Researcher: The target is a DNA-binding protein from Eubacteriales: MAAKAKINTARDLFYFSDDIMRITGFSQSKSYKIIKQMNKELEAQGKLTFEGRVSKRYFNERLGLDVDTRQKSRA

The starting antibody Fv is: VH: QVQLQQSAAELARPGASVKMSCKASGYTFTTYLMHWIKQRPGQGLEWIGYIDLYFDDIEYNQKFRDKTTLTADKSSSTAYMQLSSLTSEDSAVYYCARQLNLRSPLDYWGQGTLVTVSA VL: QAVVTQESALTTSPGETVTLTCRSSTGAITDDSAPNWVQEKPDHLFTGLIGGTNKRAPGVPARFSGSLIGDKAALTITGAQTEDEAIYFCALLLRGSFVFGGGTKLTVL

Modelled complex:
Amino acid sequence: MAAKAKINTARDLFYFSDDIMRITGFSQSKSYKIIKQMNKELEAQGKLTFEGRVSKRYFNERLGLDVDTRQKSRA
Amino acid sequence: QVQLQQSAAELARPGASVKMSCKASGYTFTTYLMHWIKQRPGQGLEWIGYIDLYFDDIEYNQKFRDKTTLTADKSSSTAYMQLSSLTSEDSAVYYCARQLNLRSPLDYWGQGTLVTVSA
Amino acid sequence: QAVVTQESALTTSPGETVTLTCRSSTGAITDDSAPNWVQEKPDHLFTGLIGGTNKRAPGVPARFSGSLIGDKAALTITGAQTEDEAIYFCALLLRGSFVFGGGTKLTVL
């Protein structure tokens, strides 16, 4: 069955609840809570947000705050 | 320098309750899940549950739902687990371990708290 | 009730590649089961190695890798070292609950 609402730039810039579920393993309900909360944080910074999705950049930045990252200088 | 420091061993009688702690340092406490895991001698590991410190919601293994209470004090970066109505089957070492989300490693563990239940 | 099964023991030698497996009684393991691998060394020293099938924890050597092989989750140690002698547990997310396997004792001779 061919998909009619296929491929748009929203998937390139935003995570939806399904994406959050896949990345985090959380339920759909919790994934919506994460989106809503992160969008509240973005709105408090004066940024535009869209219901049901969250900026990939913001989500990844928040997710990466506690990731042990070793940056290697060019040898 | 992530560290999970657990409270000292507990000796308790059947029917009593104990409450143990897991003090976190070296990271942002509220961005991680805190899990609790039981290890009885020769029995391997059993998952008890976790508390989500960002949203304050809790998931329990159904086996432990009536046995355990998970709480936390965010101001002191300390998670707690209370065991109630103790029996000899509760004698074990109990661990806390952190996890960023359910698809991440349980990367750091506490040193364990030994609970001994004897008459 | 879900049972997670691991080899009880495996023996390898320094420099060899060894694969530990993890199987669920409820069916094939997929990424939705979020396989987690944990190392226990003497005196109850636990360290997380892998989560979400293949995501290495910070500081874990690259010789440790996680994957799905057939219906199982797998931990592969490529070029085993003597310090890798330990007990390895897998944990699977099954119906919202983590279930640990019985652990594999890896001996490196």

Modeller: Every structure and binding outcome discussed here is a computed prediction, not a measurement.

Researcher: With each chain numbered sequentially, what does heavy-chain D52I+D57E do?

Modeller: Both aspartates form salt bridges with target Lys30, and heavy-chain Asp57 also pairs with target Lys33. Predicted binding is greatly reduced, so the starting design remains the template, the design we build on. No reliable binding arrangement emerges. Isoleucine removes a charge and glutamate moves one outward, so either could upset the pairing with these lysines.

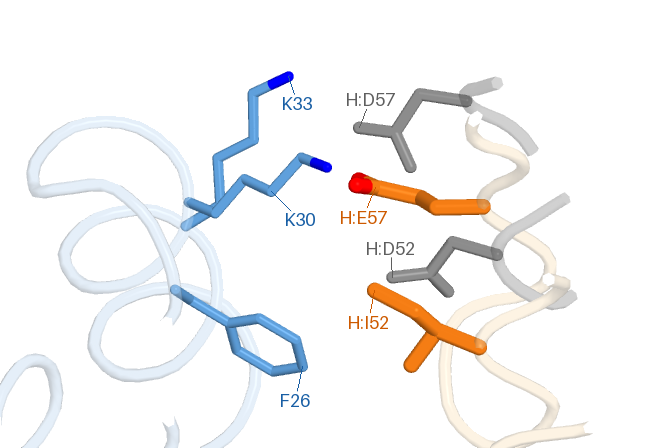
Heavy-chain D52I+D57E near target Lys30 and Lys33, with old side chains gray, new ones orange and target residues blue. In every panel, a dashed line is a polar contact in that particular model; the text counts only contacts that most of the models share.

Researcher: What about heavy-chain Y27R, in CDR-H1?

Modeller: The tyrosine only grazes target Asp66. Predicted binding is improved, and this becomes the template. The arginine makes no lasting contact, but the antibody shifts: heavy-chain Thr30 gains a hydrogen bond to target Arg62, while heavy-chain Tyr54 and Leu100 lose contact with target Glu41 and Leu63, respectively. The benefit seems indirect, and the contacts do not clearly explain it.

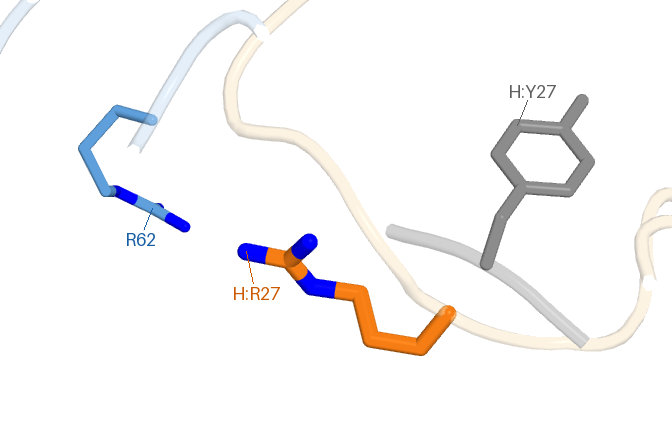
Heavy-chain Y27R with target Arg62, the old binder overlaid on the new pose.

Researcher: How does heavy-chain T30Y+F55S fare?

Modeller: The threonine makes that bond to target Arg62, and the phenylalanine, in CDR-H2, lies against target Lys33, Ile34 and Gln37. This step sharply reduces predicted binding and leaves the antibody's placement uncertain. Serine probably cannot cover the helix as the ring does, though the bulky new tyrosine may also interfere.

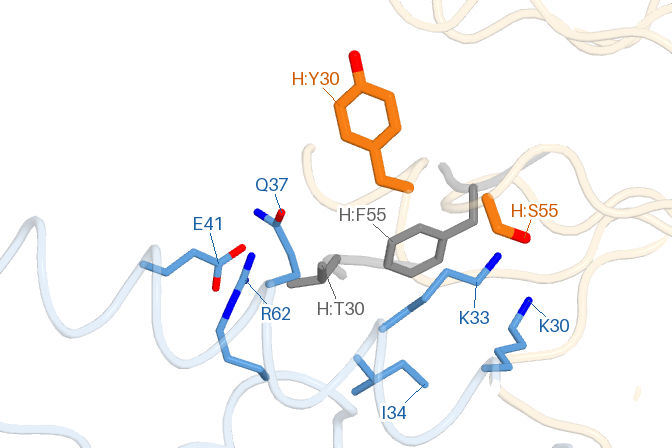
Heavy-chain T30Y+F55S overlaid on the earlier pose, with target Lys33, Ile34, Gln37 and Arg62.

Researcher: And heavy-chain Y54K+L102H?

Modeller: The tyrosine rests on target Gln37 and hydrogen-bonds to it. The leucine, in CDR-H3, covers target Gly25 and Phe26 and bonds backbone to backbone with target Thr24. Predicted binding is much reduced. In a shifted pose, the lysine only brushes target Arg62 and Leu63, while the histidine meets target Phe26, Lys30 and the backbone of Ser27. Losing the bond to target Thr24 may matter, but the swaps cannot be separated.

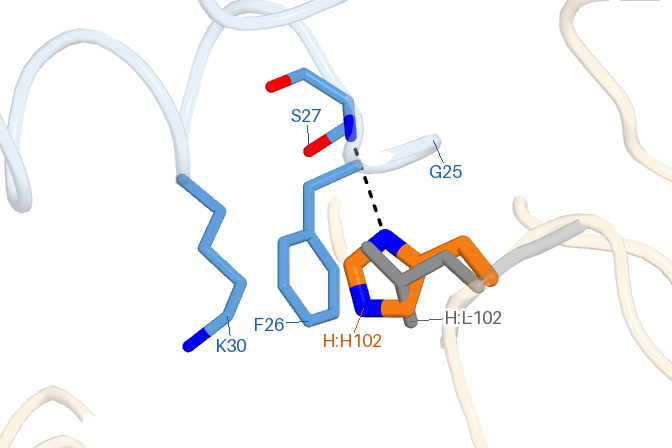
Heavy-chain L102H with target Gly25, Phe26, Ser27 and Lys30, the old binder overlaid on the new pose.

Researcher: What happens with heavy-chain F55Y+L102Y?

Modeller: The phenylalanine sits on the target helix around Ile34, and the leucine on the target loop at Gly25 and Phe26. Predicted binding is strongly reduced, with no convincing complex. An added hydroxyl may be hard to bury at the first site, or a ring may crowd the second.

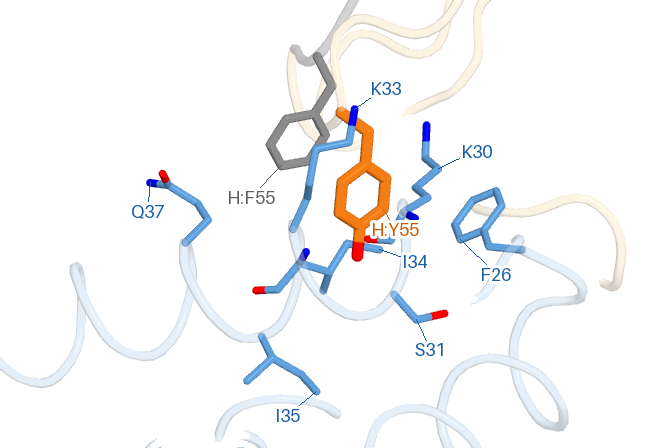
Heavy-chain F55Y overlaid on the earlier pose, with target Lys33, Ile34 and Gln37.

Researcher: What comes of heavy-chain F29Y+N101L?

Modeller: The phenylalanine touches target Leu63 and Gly64, and the asparagine touches target Thr24 and Phe26. Predicted binding is reduced, so the template stays. The tyrosine keeps only target Leu63; the leucine keeps target Thr24 and trades Phe26 for Leu65. Either lost contact could account for the decline.

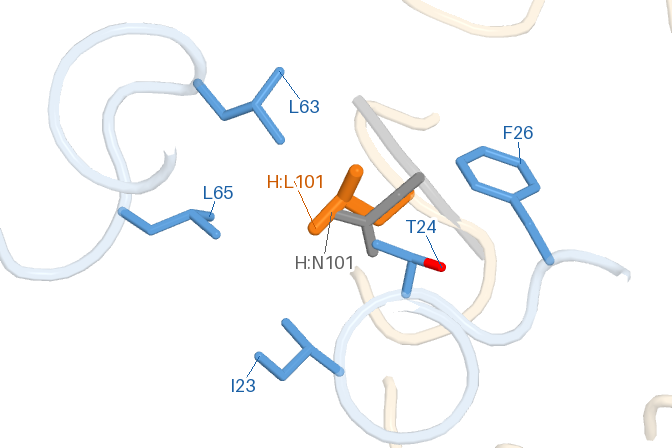
Heavy-chain N101L with target Thr24, Phe26, Leu63 and Leu65.

Researcher: What about heavy-chain L33A + light-chain N54S?

Modeller: The leucine leans on target Phe26, while the asparagine has no stable target contact. The pair greatly reduces predicted binding, and no dependable pose results. I suspect alanine is too short to shield the target's ring, although an indirect light-chain effect remains possible.

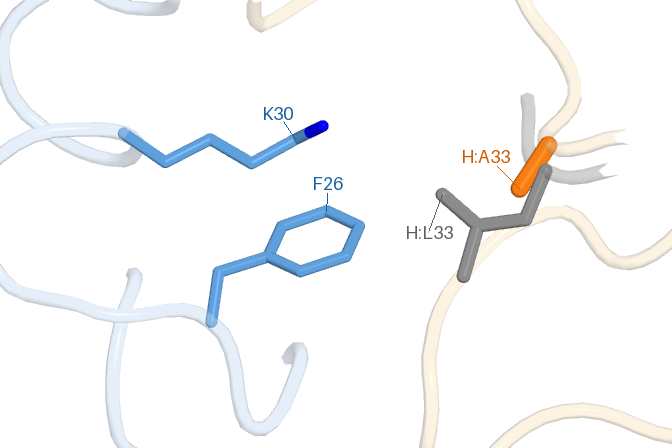
Heavy-chain L33A overlaid on the earlier pose, with target Phe26 and Lys30.

Researcher: How does heavy-chain R27Y+Y54R turn out?

Modeller: The outgoing arginine has no regular target partner, and the outgoing tyrosine engages target Gln37. Predicted binding is heavily reduced, and the new contacts are uncertain. This undoes the earlier helpful swap, so the loss cannot be assigned to heavy-chain Arg54 alone.

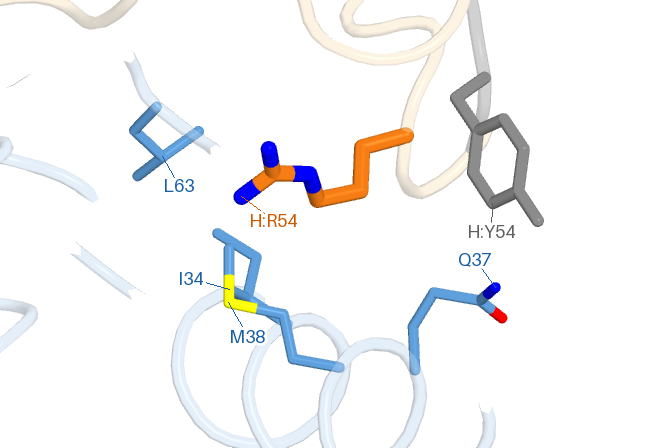
Heavy-chain Y54R overlaid on the earlier pose, with target Ile34, Gln37 and Met38.

Researcher: And heavy-chain F55K+D57N?

Modeller: The phenylalanine covers the target helix beside the aspartate's salt bridges to target Lys30 and Lys33. There is a large reduction in predicted binding. The antibody docks differently, its new lysine pairing with target Asp19 and its asparagine hydrogen-bonding to target Lys56. Removing both ring and negative charge probably spoils the match to the lysine-bearing helix.

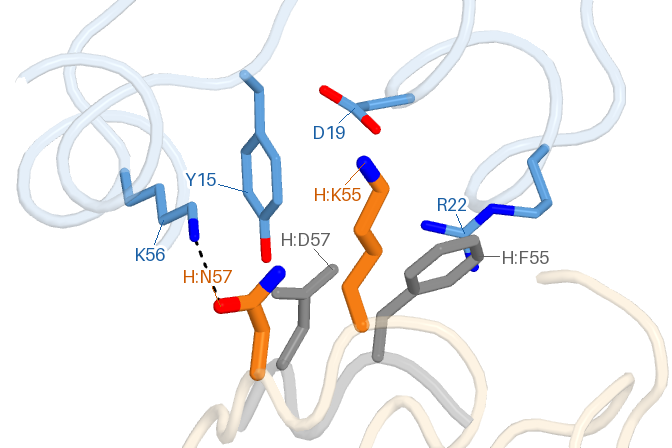
Heavy-chain F55K+D57N with target Asp19 and Lys56, the old binder overlaid on the new pose.

Researcher: What does heavy-chain T31D+Y54Q do?

Modeller: The threonine lightly touches target Lys30, Ile34 and Leu63, and the tyrosine bonds to target Gln37. Predicted binding is sharply reduced, without a trustworthy pose. Glutamine may fail to replace the ring's packing, but this step alone cannot show which swap is responsible.

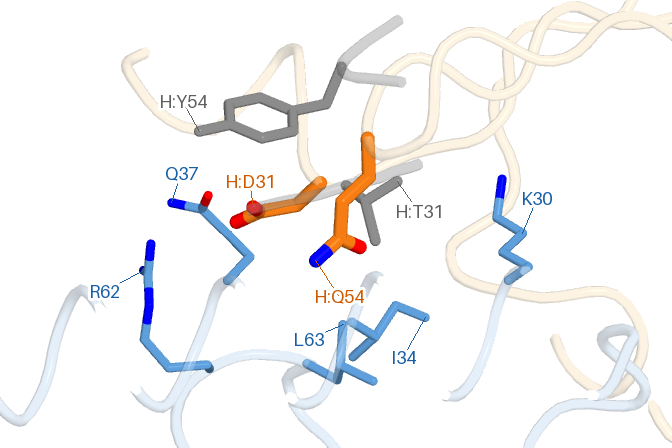
Heavy-chain T31D+Y54Q overlaid on the earlier pose, with target Ile34, Gln37 and Arg62.

Researcher: What happens with heavy-chain N101F+R103K?

Modeller: The asparagine contacts target Thr24 and Phe26. The arginine lies along target Ile23 to Gly25, hydrogen-bonding to the backbones of target Arg22 and Thr24. Predicted binding is improved, and both swaps enter the template. Lysine preserves the arginine's contacts, while phenylalanine spans target Thr24, Phe26, Leu63 and Leu65. The ring plausibly fills this largely hydrophobic patch better than asparagine or leucine, though neither swap is tested alone.

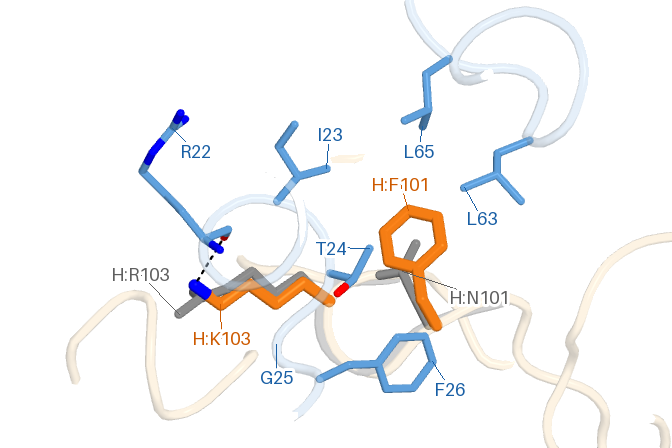
Heavy-chain N101F+R103K with target Arg22, Thr24, Phe26, Leu63 and Leu65.

Researcher: What about heavy-chain T31D by itself?

Modeller: The threonine now just skims target Lys30 and Ile34. Predicted binding is essentially unchanged, and the swap is not kept. The aspartate forms a salt bridge with target Arg62, which perhaps only repays the cost of drawing the charges out of water.

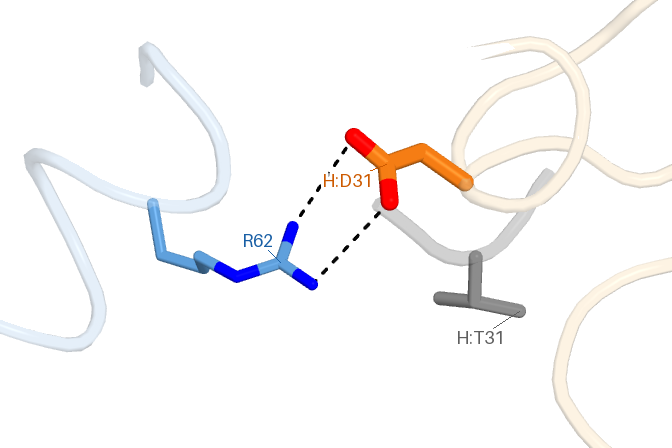
Heavy-chain T31D with target Arg62, the old binder overlaid on the new pose.

Researcher: How does heavy-chain Y54R+F101N fare?

Modeller: The tyrosine holds target Gln37, and the phenylalanine covers the patch around target Phe26 and Leu63. Predicted binding is greatly reduced, with no clear placement. Giving up both rings probably costs too much packing, and arginine's own effect is again obscured by a reversal.

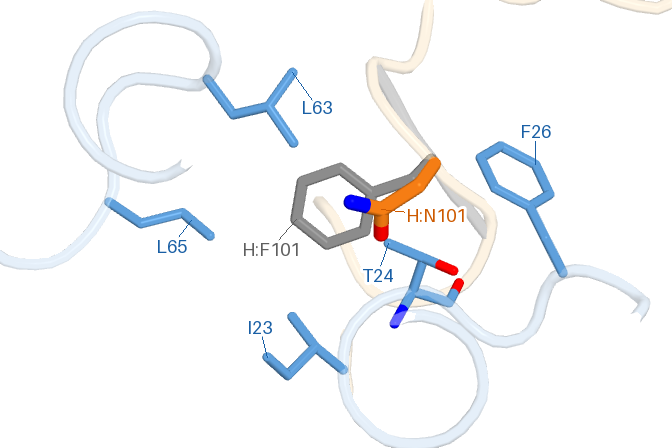
Heavy-chain F101N overlaid on the earlier pose, with target Thr24, Phe26, Leu63 and Leu65.

Researcher: And heavy-chain F29L+T31I?

Modeller: In this template the phenylalanine's backbone hydrogen-bonds to target Arg62, and the threonine grazes target Lys30 and Ile34. The step leaves predicted binding about the same, so the template stands. Leucine makes no persistent contact, while isoleucine settles against target Arg62; the loss and gain may cancel.

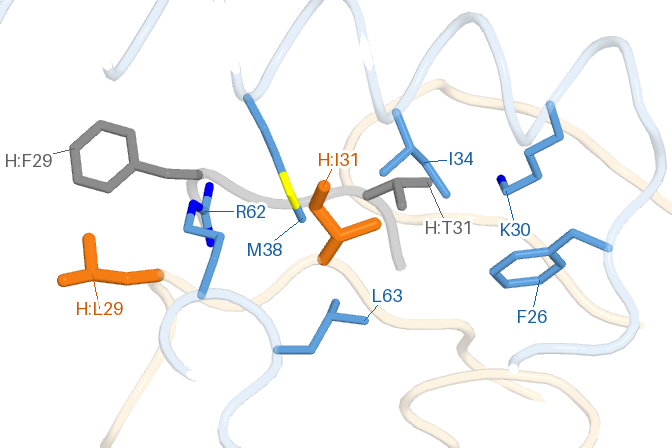
Heavy-chain F29L+T31I with target Lys30, Ile34 and Arg62.

Researcher: What comes of heavy-chain T31D+Y54K?

Modeller: The threonine is still at the edge of target Lys30 and Ile34, and the tyrosine is bonded to target Gln37. Predicted binding is improved, making this the template. The aspartate pairs with target Arg62. The lysine lies along target Gln37 and forms a salt bridge with target Glu41, though it also approaches the positive Arg62.

Since the aspartate alone changes little, the lysine appears to make the difference here. It may need that aspartate to offset the repulsion. Its earlier poor showing comes without the aspartate, but also with heavy-chain L102H and an older template, so this dependence is only an inference.

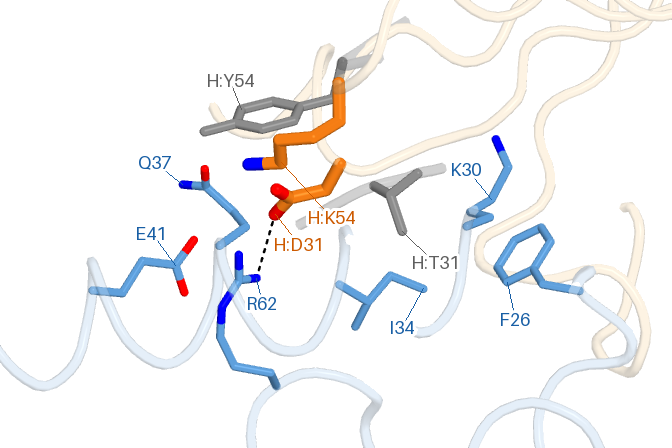
Heavy-chain T31D+Y54K with target Gln37, Glu41 and Arg62.

Researcher: What does heavy-chain L33R+F55Y do?

Modeller: The leucine touches target Phe26, and the phenylalanine nestles among target Lys30, Lys33, Ile34 and Gln37. Predicted binding is strongly reduced, and no reliable complex appears. Both swaps add polarity where nonpolar side chains pack, and the arginine may also repel target Lys30.

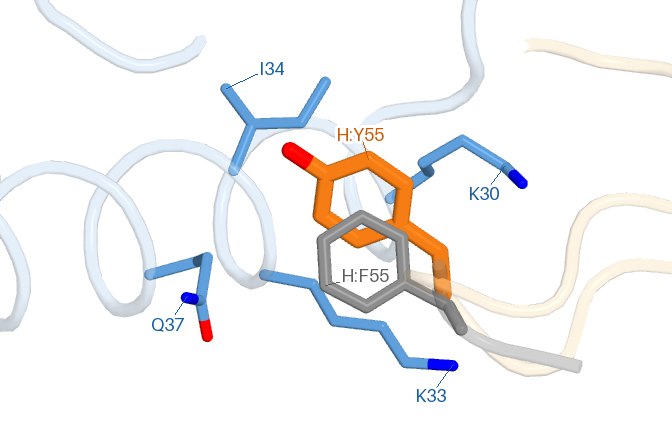
Heavy-chain F55Y overlaid on the earlier pose, with target Lys30, Lys33, Ile34 and Gln37.

Researcher: Which design is best overall?

Modeller: The one carrying heavy-chain Y27R+T31D+Y54K+N101F+R103K. Its predicted binding is greatly improved over the start, and its interface is modelled with confidence. Its sequence is: VH: QVQLQQSAAELARPGASVKMSCKASGRTFTDYLMHWIKQRPGQGLEWIGYIDLKFDDIEYNQKFRDKTTLTADKSSSTAYMQLSSLTSEDSAVYYCARQLFLKSPLDYWGQGTLVTVSA VL: QAVVTQESALTTSPGETVTLTCRSSTGAITDDSAPNWVQEKPDHLFTGLIGGTNKRAPGVPARFSGSLIGDKAALTITGAQTEDEAIYFCALLLRGSFVFGGGTKLTVL

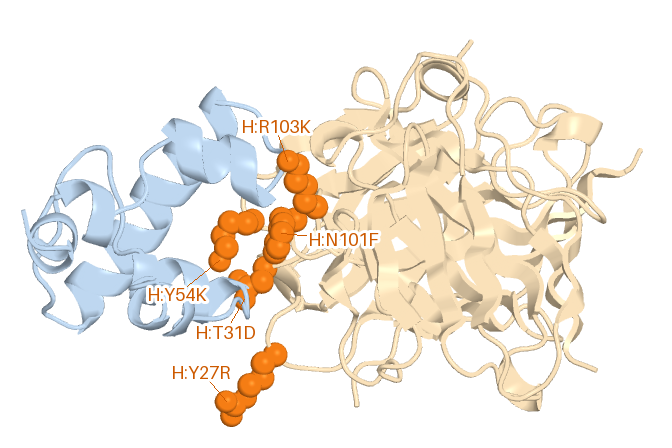
The whole final complex, with the target pale blue, the binder pale orange and side chains that differ from the start as orange spheres.

Researcher: So what does this target want from a binder?

Modeller: The predictions favor hydrophobic cover for target Phe26, supplied by heavy-chain Leu33, Phe101 and Leu102, with the binder's ring extending to target Leu63 and Leu65. Heavy-chain Leu102 and Lys103 secure CDR-H3 through backbone hydrogen bonds to target Thr24, and arginine makes similar contacts in place of that lysine. Heavy-chain Phe55 supplies a plain aromatic ring against the helix around target Ile34.

Around this core, they favor matched charges: heavy-chain Asp52 and Asp57 facing target Lys30 and Lys33, and heavy-chain Lys54 facing target Glu41, accompanied by heavy-chain Asp31 facing target Arg62. An added salt bridge does not always help by itself. Heavy-chain Arg27 is also favored, for reasons the contacts leave open.

They argue against shrinking or charging heavy-chain Leu33, making heavy-chain Phe55 more polar, replacing heavy-chain Leu102 with a ring, or disturbing the CDR-H2 aspartates. Arginine and glutamine at heavy-chain position 54 also appear only in designs with much reduced predicted binding. All these cautions come from paired swaps, so each is less certain for any single residue.